# A nanobody against DsbE, edit by edit

We start with a nanobody of 117 residues, sitting over the Cys-Gly-Pro-Cys motif of its target, the thiol:disulfide interchange protein DsbE from Sphaerotilaceae. Every structure and outcome here is a computed prediction, with no experimental check.

The target: MPIASVPSADGAPVPLHDGKAKVTYVDFWASWCGPCRQSFPWMNRMQAKYGAQGLRIVAVNLDASRADAQAFLKEVPASVSLGFDPKGDSARRVGVRTIPSSVLLGPDGRVLMQHSGFRAEDEADLEARIAAALKTP

The starting nanobody: QVQLVESGGGLVQSGDSLRLSCTASGRTFSIYSMGWYRQAPGKRRELVADITDDGSTNYADSVKGRFTISRDNTKDTVYLQMNSLKPEDTAVYYCNAPLSEEFRPYWGKGTQVTVSS

The two are predicted to dock like this:
């Protein structure tokens, strides 16, 4: 199912077809989700490594309270784009039913990959999928 | 319909140990992770430790080396072994299960841990 937009830091949707990103990695997280902390250092590294190749990472927060999300981020630095979606509509649209979860989107917003959880042993495979998606026209 | 029941809190002296447990009941879904948060008066609820269904753990820096989280998936129970307790550990400890299919937190009612100097 194609996705036309993702949430942004101010809550307004950002179109996926802005002409800059080839691949969008969307991570769904919340402050009350302890294991959600594990992906942020990896995502920061992936944004730095692949950003010039067309990767955009968006970490979409599902907290009802923005203050709770902000407190989490003081402890867990994020250098990726942030989105805020307290109703969880974006997660439901892509069929995510669990957190931590992530999806990889192509330039047309089609879901290329959906991954549940985030474990250290997943890092190499997830990076390989990002790299492969960036090579696809 | 999920209910989280904590136990094991109490009043102890600095340097003592406590073991907390939390059992999930009434659930109809698998639980990816369970964990512990704590809240001292006037402070935000903060992460203490969490554990996934495959045993991966995460700890707050303030408890690393002193606290150990473990899990018995056959009983849907999570444990927090708290060693070398300090007065700063005084708080209400809450069990948490971030249920993946509903995108909402499930919290227990909490168990008080008080550490006297």
């Amino acid at each position: 199912m194609p996705i036309a937009s993702v949430p942004s830091a101010d809550g307004a949707p950002v179109p996926l077809h802005d002409g800059k990103a080839k691949v969008t990695y969307v991570d769904f997280w919340a402050s009350w989700c302890g294991p959600c902390r594990q992906s942020f250092p990896w995502m920061n590294r992936m944004q730095a490594k692949y950003g010039a190749q067309g990767l955009r990472i968006v970490a979409v927060n599902l907290d009802a309270s923005r203050a709770d999300a902000q407190a989490f981020l003081k402890e867990v630095p994020a250098s990726v784009s942030l989105g805020f979606d307290p109703k969880g509509d974006s997660a439901r649209r892509v069929g995510v039913r669990t957190i931590p979860s992530s999806v990889l989107l192509g330039p047309d917003g089609r879901v290329l990959m959906q991954h549940s959880g985030f474990r250290a042993e997943d890092e190499a495979d997830l990076e390989a999928r990002i790299a492969a998606a960036l090579k696809t026209p | 319909q999920v209910q989280l029941v904590e136990s094991g809190g109490g009043l102890v002296q600095s340097g003592d140990s406590l073991r907390l447990s939390c059992t999930a009941s009434g659930r109809t879904f698998s639980i990816y992770s369970m964990g512990w948060y704590r809240q001292a008066p006037g402070k935000r609820r903060e992460l203490v430790a969490d554990i996934t269904d495959d045993g991966s753990t995460n700890y707050a820096d303030s408890v690393k080396g002193r606290f150990t989280i473990s899990r018995d998936n056959t009983k849907d129970t999570v444990y927090l072994q708290m060693n070398s307790l300090k007065p700063e550990d005084t708080a209400v400890y809450y069990c948490n299960a971030p249920l993946s299919e509903e995108f909402r937190p499930y919290w227990g009612k909490g168990t008080q841990v008080t550490v006297s100097s």

Numbering is sequential along each chain, with no antibody scheme. The nanobody surrounds target W32 with P98 and P105 from CDR3 and Y37 and W107 from the framework. Its Y32, S33, D50 and T52 gather around target P35, while D53 and D54 pair with target R119. Binder F103 lies in a largely hydrophobic patch formed by target L62, A91, R92, V96 and I99.

Each variant is built on, and compared with, the best design so far. We call that the reference.

## D54R and R104A

In CDR2, binder D54 packs on target R119 and forms a salt bridge with it, though it also lies near the like-charged E121. In CDR3, R104 only grazes target W32. We reverse the first charge and remove the second.

Predicted binding is reduced, and the start remains the reference. The variant has no reliable pose. An arginine at 54 might suit E121, but it would face R119, and that repulsion is a plausible cause. R104A could also contribute.

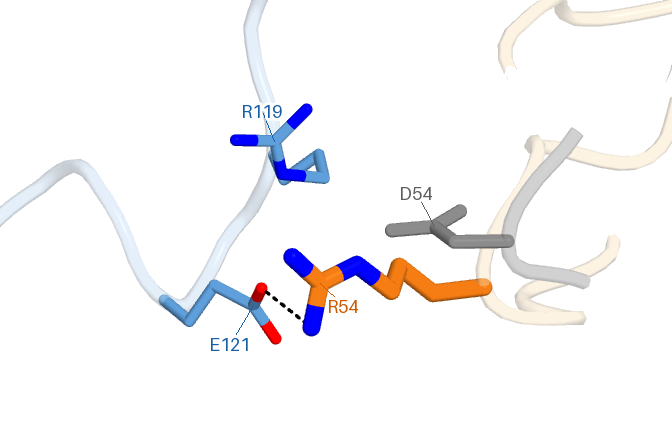
D54R beside target R119 and E121, with the old side chain in gray, the new one in orange and the target's residues in blue. Here and below, any dashes link polar atoms that lie close in one sampled model; some don't hold up in repeat predictions, and the text doesn't count them.

## D50Y and T52V

Both edits are in CDR2. Binder D50 rests on target G34 and P35, and T52 rests on P35.

The modelled interface improves, so this becomes the reference. Y50 keeps both contacts and adds a hydrogen bond to target Q38, while V52 leaves P35 and just brushes R119. Elsewhere, binder N96 gains a hydrogen bond to the backbone of target W32, and D54 stops packing on R119 but keeps its salt bridge. Glycine and proline offer a surface that probably suits an aromatic ring better than a carboxylate, although we cannot separate the two edits.

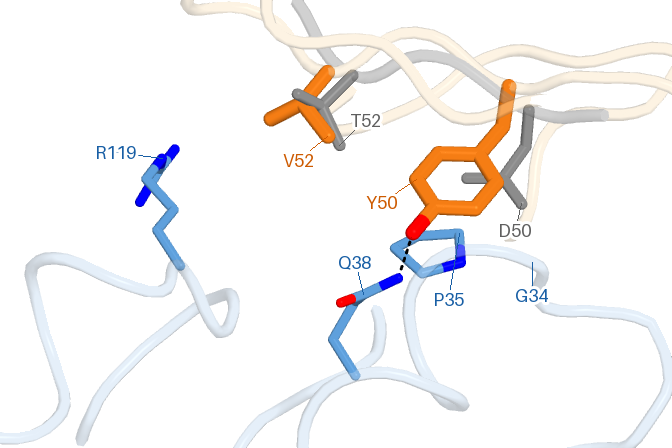
D50Y and T52V with target G34, P35, Q38 and R119.

## D54R and P105R

Here arginines replace binder D54, the partner of target R119, and P105, which lies against target W32.

The pair is expected to reduce affinity sharply, and the reference stands. No dependable pose emerges. R54 may again be repelled by R119, while R105 trades a compact, rigid ring for a long charged chain that may fit the tryptophan poorly.

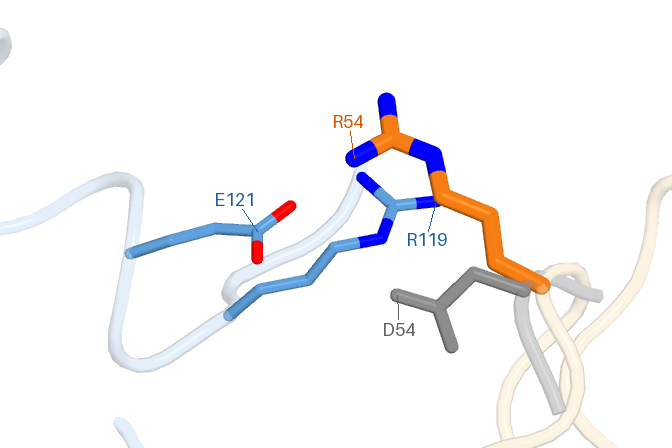
D54R near target R119 and E121, with the variant laid onto the earlier design's pose.

## Y50R and D54E

Binder Y50 covers target G34 and P35 and bonds to Q38. It becomes arginine, while D54, paired with target R119, grows by one carbon.

This is computed to be strongly unfavorable, so we keep neither edit. The binding mode is now uncertain. Since E54 retains its charge, losing the ring at 50 is the more tempting explanation, but a longer acid could also misplace the salt bridge.

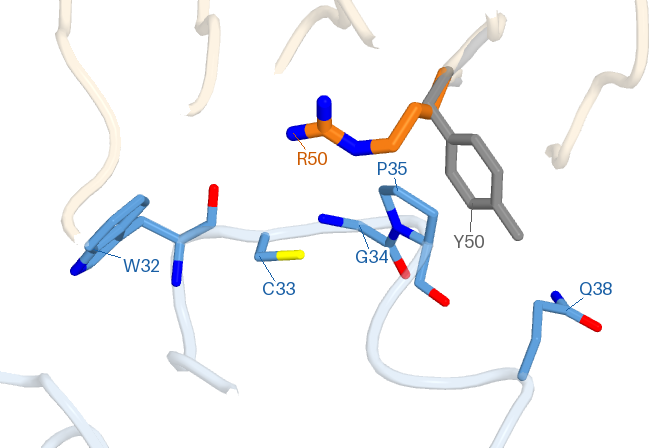
Y50R with target W32, C33, G34, P35 and Q38, the variant overlaid on the earlier design's pose.

## Y50Q and P98Y

Now glutamine replaces binder Y50 over target G34 and P35. Tyrosine replaces P98, the CDR3 residue against target W32 and C33.

The modelled interface deteriorates badly, and the reference is unchanged. The nanobody cannot be placed with confidence. Glutamine can hydrogen-bond but lacks a broad flat face, and a tyrosine at 98 may crowd the tryptophan or loosen the loop.

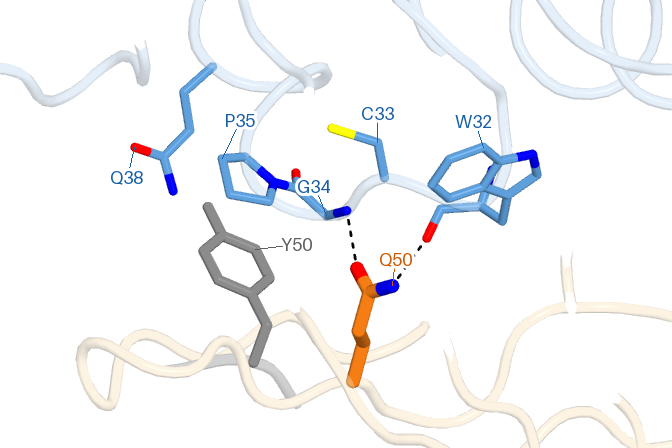
Y50Q with target W32, C33, G34, P35 and Q38.

## Y50D, S100W and P105A

This variant returns binder Y50, on target G34 and P35, to aspartate and shortens P105, on target W32. It also enlarges S100, which in the reference packs along target V96, R97 and T98 and hydrogen-bonds to their backbone.

Predicted binding is greatly reduced, and we set it aside. There is no trustworthy pose to inspect. Tryptophan may be too bulky for such a close approach to the backbone, and the other edits remove packing surface.

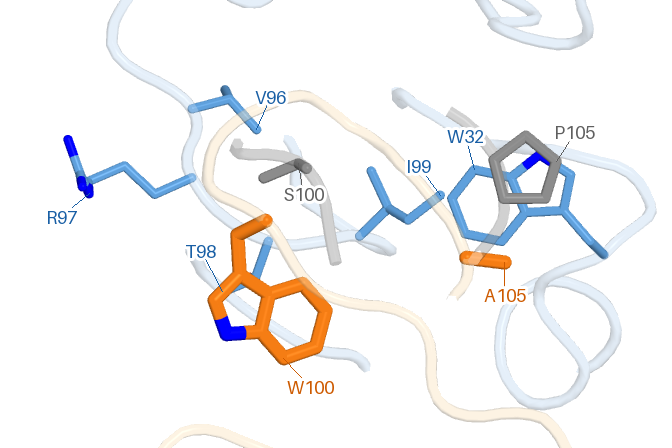
S100W and P105A with target W32, V96, R97, T98 and I99.

## R104I and P105I

Two neighbors in CDR3 become isoleucine: R104, which hardly reaches target W32, and P105, which packs on it.

The result is computed to be far less favorable, and the reference holds. No clear pose is found. Hydrophobicity alone seems insufficient here, perhaps because branched side chains alter the shape of the loop.

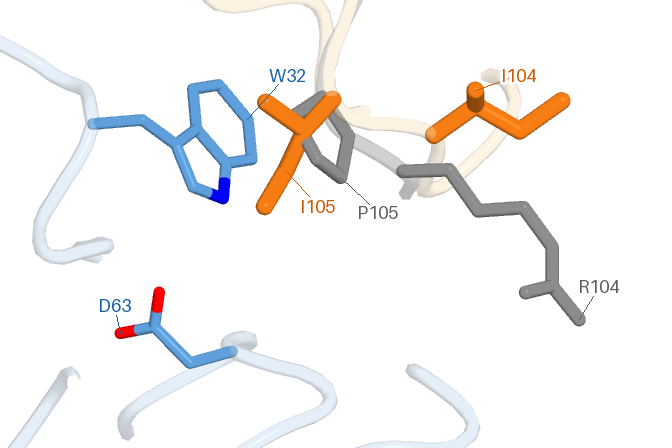
R104I and P105I with target W32 and D63.

## S33E and E101G

Binder S33, in CDR1, packs on target P35. E101, in CDR3, paired with target R97 at the start but makes only marginal contact in the reference.

These edits are expected to enhance affinity, and both go forward. E33 stays on P35 and hydrogen-bonds to the backbone of target G34. G101 makes a backbone-to-backbone hydrogen bond with target R97. Glutamate's reach and glycine's flexibility may each help the nanobody meet the target's main chain.

The surroundings shift too. Binder N58 takes over from Y50 in bonding to target Q38. Binder R44 gains packing on target A71, and F103 on I99, while binder Y32 loses packing on target P35 and P100.

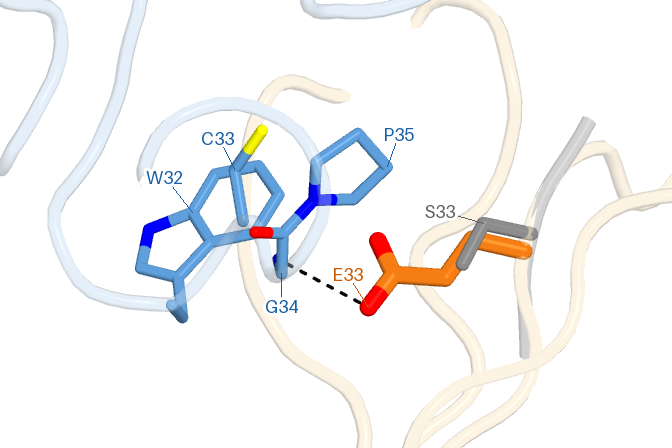
S33E with target W32, C33, G34 and P35.

## S100E and P105A

In this reference, binder S100 only skims target R97 and T98, and P105 still lies on target W32. They become glutamate and alanine.

Predicted binding is reduced, so the reference stays. E100 makes the same faint contacts, and A105 still packs on W32. Binder Y32 regains target P35 and P100 but loses a hydrogen bond to the backbone of F118, and the bond to target Q38 passes from N58 back to Y50. The contacts offer no clear explanation, though losing proline's rigidity may matter.

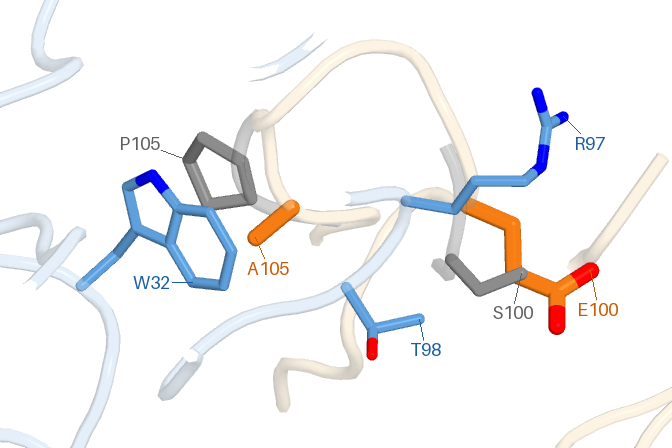
S100E and P105A with target W32, R97 and T98.

## Y32W, G101W and R104W

Three binder positions become tryptophan. Y32 packs on target G117 and bonds to the backbone of F118, G101 bonds to the backbone of R97, and R104 lightly touches target W32.

The modelled interface deteriorates severely, and nothing is retained. The pose is unresolved. So much added bulk may not fit, particularly where glycine brings the two backbones together.

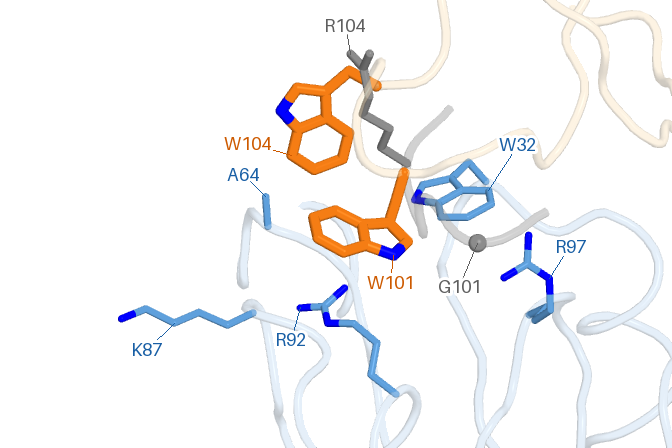
G101W and R104W with target W32, A64, K87, R92 and R97, the variant superposed on the earlier design's pose.

## Y50F and F103K

We remove the hydroxyl from binder Y50, over target G34 and P35. We also put lysine in place of F103, which packs on target L62, A91, V96 and I99.

A large loss of affinity is predicted, leaving the reference in place. No convincing pose remains. A positive charge in a hydrophobic patch flanked by arginines is the likelier culprit, though the milder Y50F is not tested alone.

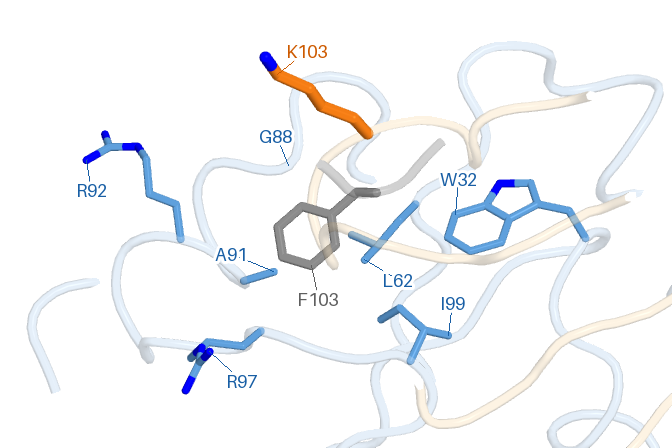
F103K with target W32, L62, G88, A91, R92, R97 and I99.

## R104G and P105F

Binder R104, at the fringe of target W32, becomes glycine. P105, directly against that tryptophan, becomes phenylalanine.

The combination is computed to be highly unfavorable and is dropped. We get no reliable picture of the complex. Adding glycine and removing proline may leave CDR3 too flexible, or the larger ring may lack room.

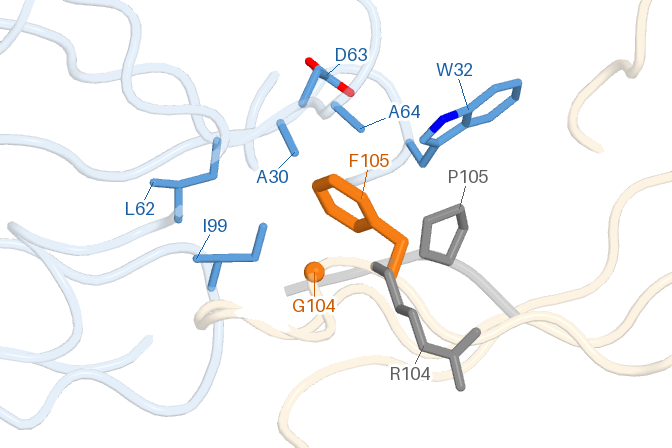
R104G and P105F with target A30, W32, L62, D63, A64 and I99.

## Y50Q and F103L

Glutamine replaces binder Y50 on target G34 and P35, and leucine replaces F103 in the patch around target L62 and V96.

Predicted binding falls steeply, and we stay with the reference. The placement is uncertain. Leucine is hydrophobic but may cover the patch less fully than a ring. Y50Q also appeared in an earlier unfavorable pair, so it could account for the loss.

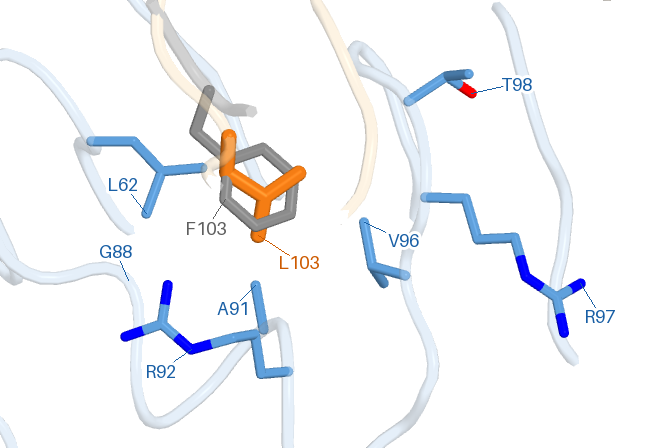
F103L with target L62, G88, A91, R92, V96, R97 and T98.

## E33V and N58E

Binder E33 packs on target P35 and bonds to the backbone of G34. N58, in CDR2, bonds to target Q38.

The edits are expected to reduce affinity considerably, and neither is kept. V33 and E58 still pack on P35 and Q38, respectively, but both hydrogen bonds are gone. Binder Y50 picks up the bond to Q38, and R44 packs on target A67. Those gains apparently do not compensate, which suggests that the lost polar contacts matter.

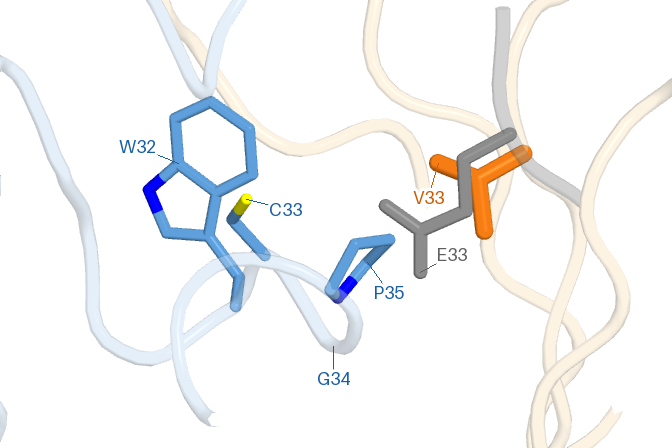
E33V with target W32, C33, G34 and P35.

## F29S, S100E and F103Y

Binder F29, in CDR1, has no steady contact with the target. S100 skims target R97 and T98, and F103 lies on L62, A91, V96 and I99.

Predicted binding is improved, and all three edits are adopted. S29 likewise makes no lasting contact. E100 now packs on target R97 and hydrogen-bonds to T98. Y103 keeps the ring's contacts, adds target R92 and bonds to the backbone of V96.

Tyrosine plausibly adds a polar anchor without sacrificing packing. S100E was unfavorable alongside P105A, so its value may depend on its neighbors, and no single edit can take the credit.

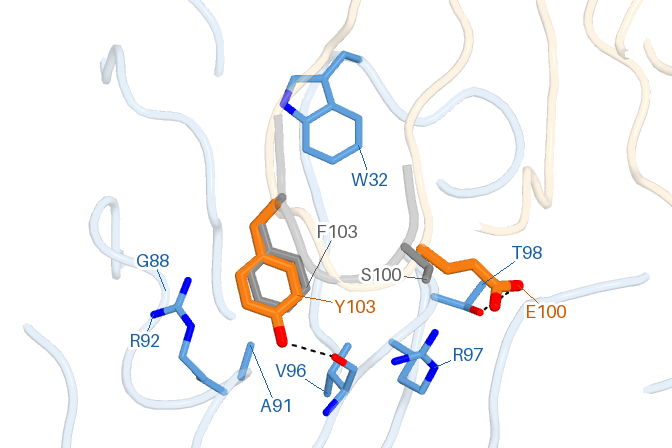
F103Y and S100E with target W32, G88, A91, R92, V96, R97 and T98.

## The resulting design

That last variant is the best overall. It carries F29S, S33E, D50Y, T52V, S100E, E101G and F103Y, and its predicted binding is far better than the start's, with a confidently modelled interface.

Its sequence: QVQLVESGGGLVQSGDSLRLSCTASGRTSSIYEMGWYRQAPGKRRELVAYIVDDGSTNYADSVKGRFTISRDNTKDTVYLQMNSLKPEDTAVYYCNAPLEGEYRPYWGKGTQVTVSS

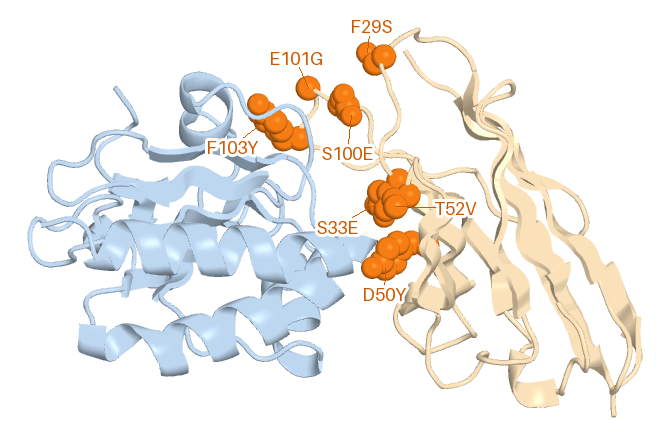
The whole final complex, with the target in pale blue, the binder in pale orange and the side chains that differ from the start as orange spheres.

## What this target wants

The predictions favor aromatic rings in two places: binder Y50 over target G34 and P35, and Y103 in the patch around L62, V96 and I99. Around target W32, they favor keeping the binder's prolines at 98 and 105.

They also favor hydrogen bonds to the target's backbone: from binder Y37 and N96 to W32, E33 to G34, Y103 to V96, G101 to R97, and Y32 to F118. At the edges, binder N58 bonds to target Q38 and E100 to T98, while R44 pairs with E75 and the aspartates at 53 and 54 pair with R119.

The predictions argue against a positive charge facing target R119, giving up the ring at binder 50 or 103, tryptophan at 100 or 101, and replacing P105. Every variant combines edits, so these preferences for individual positions remain inferences.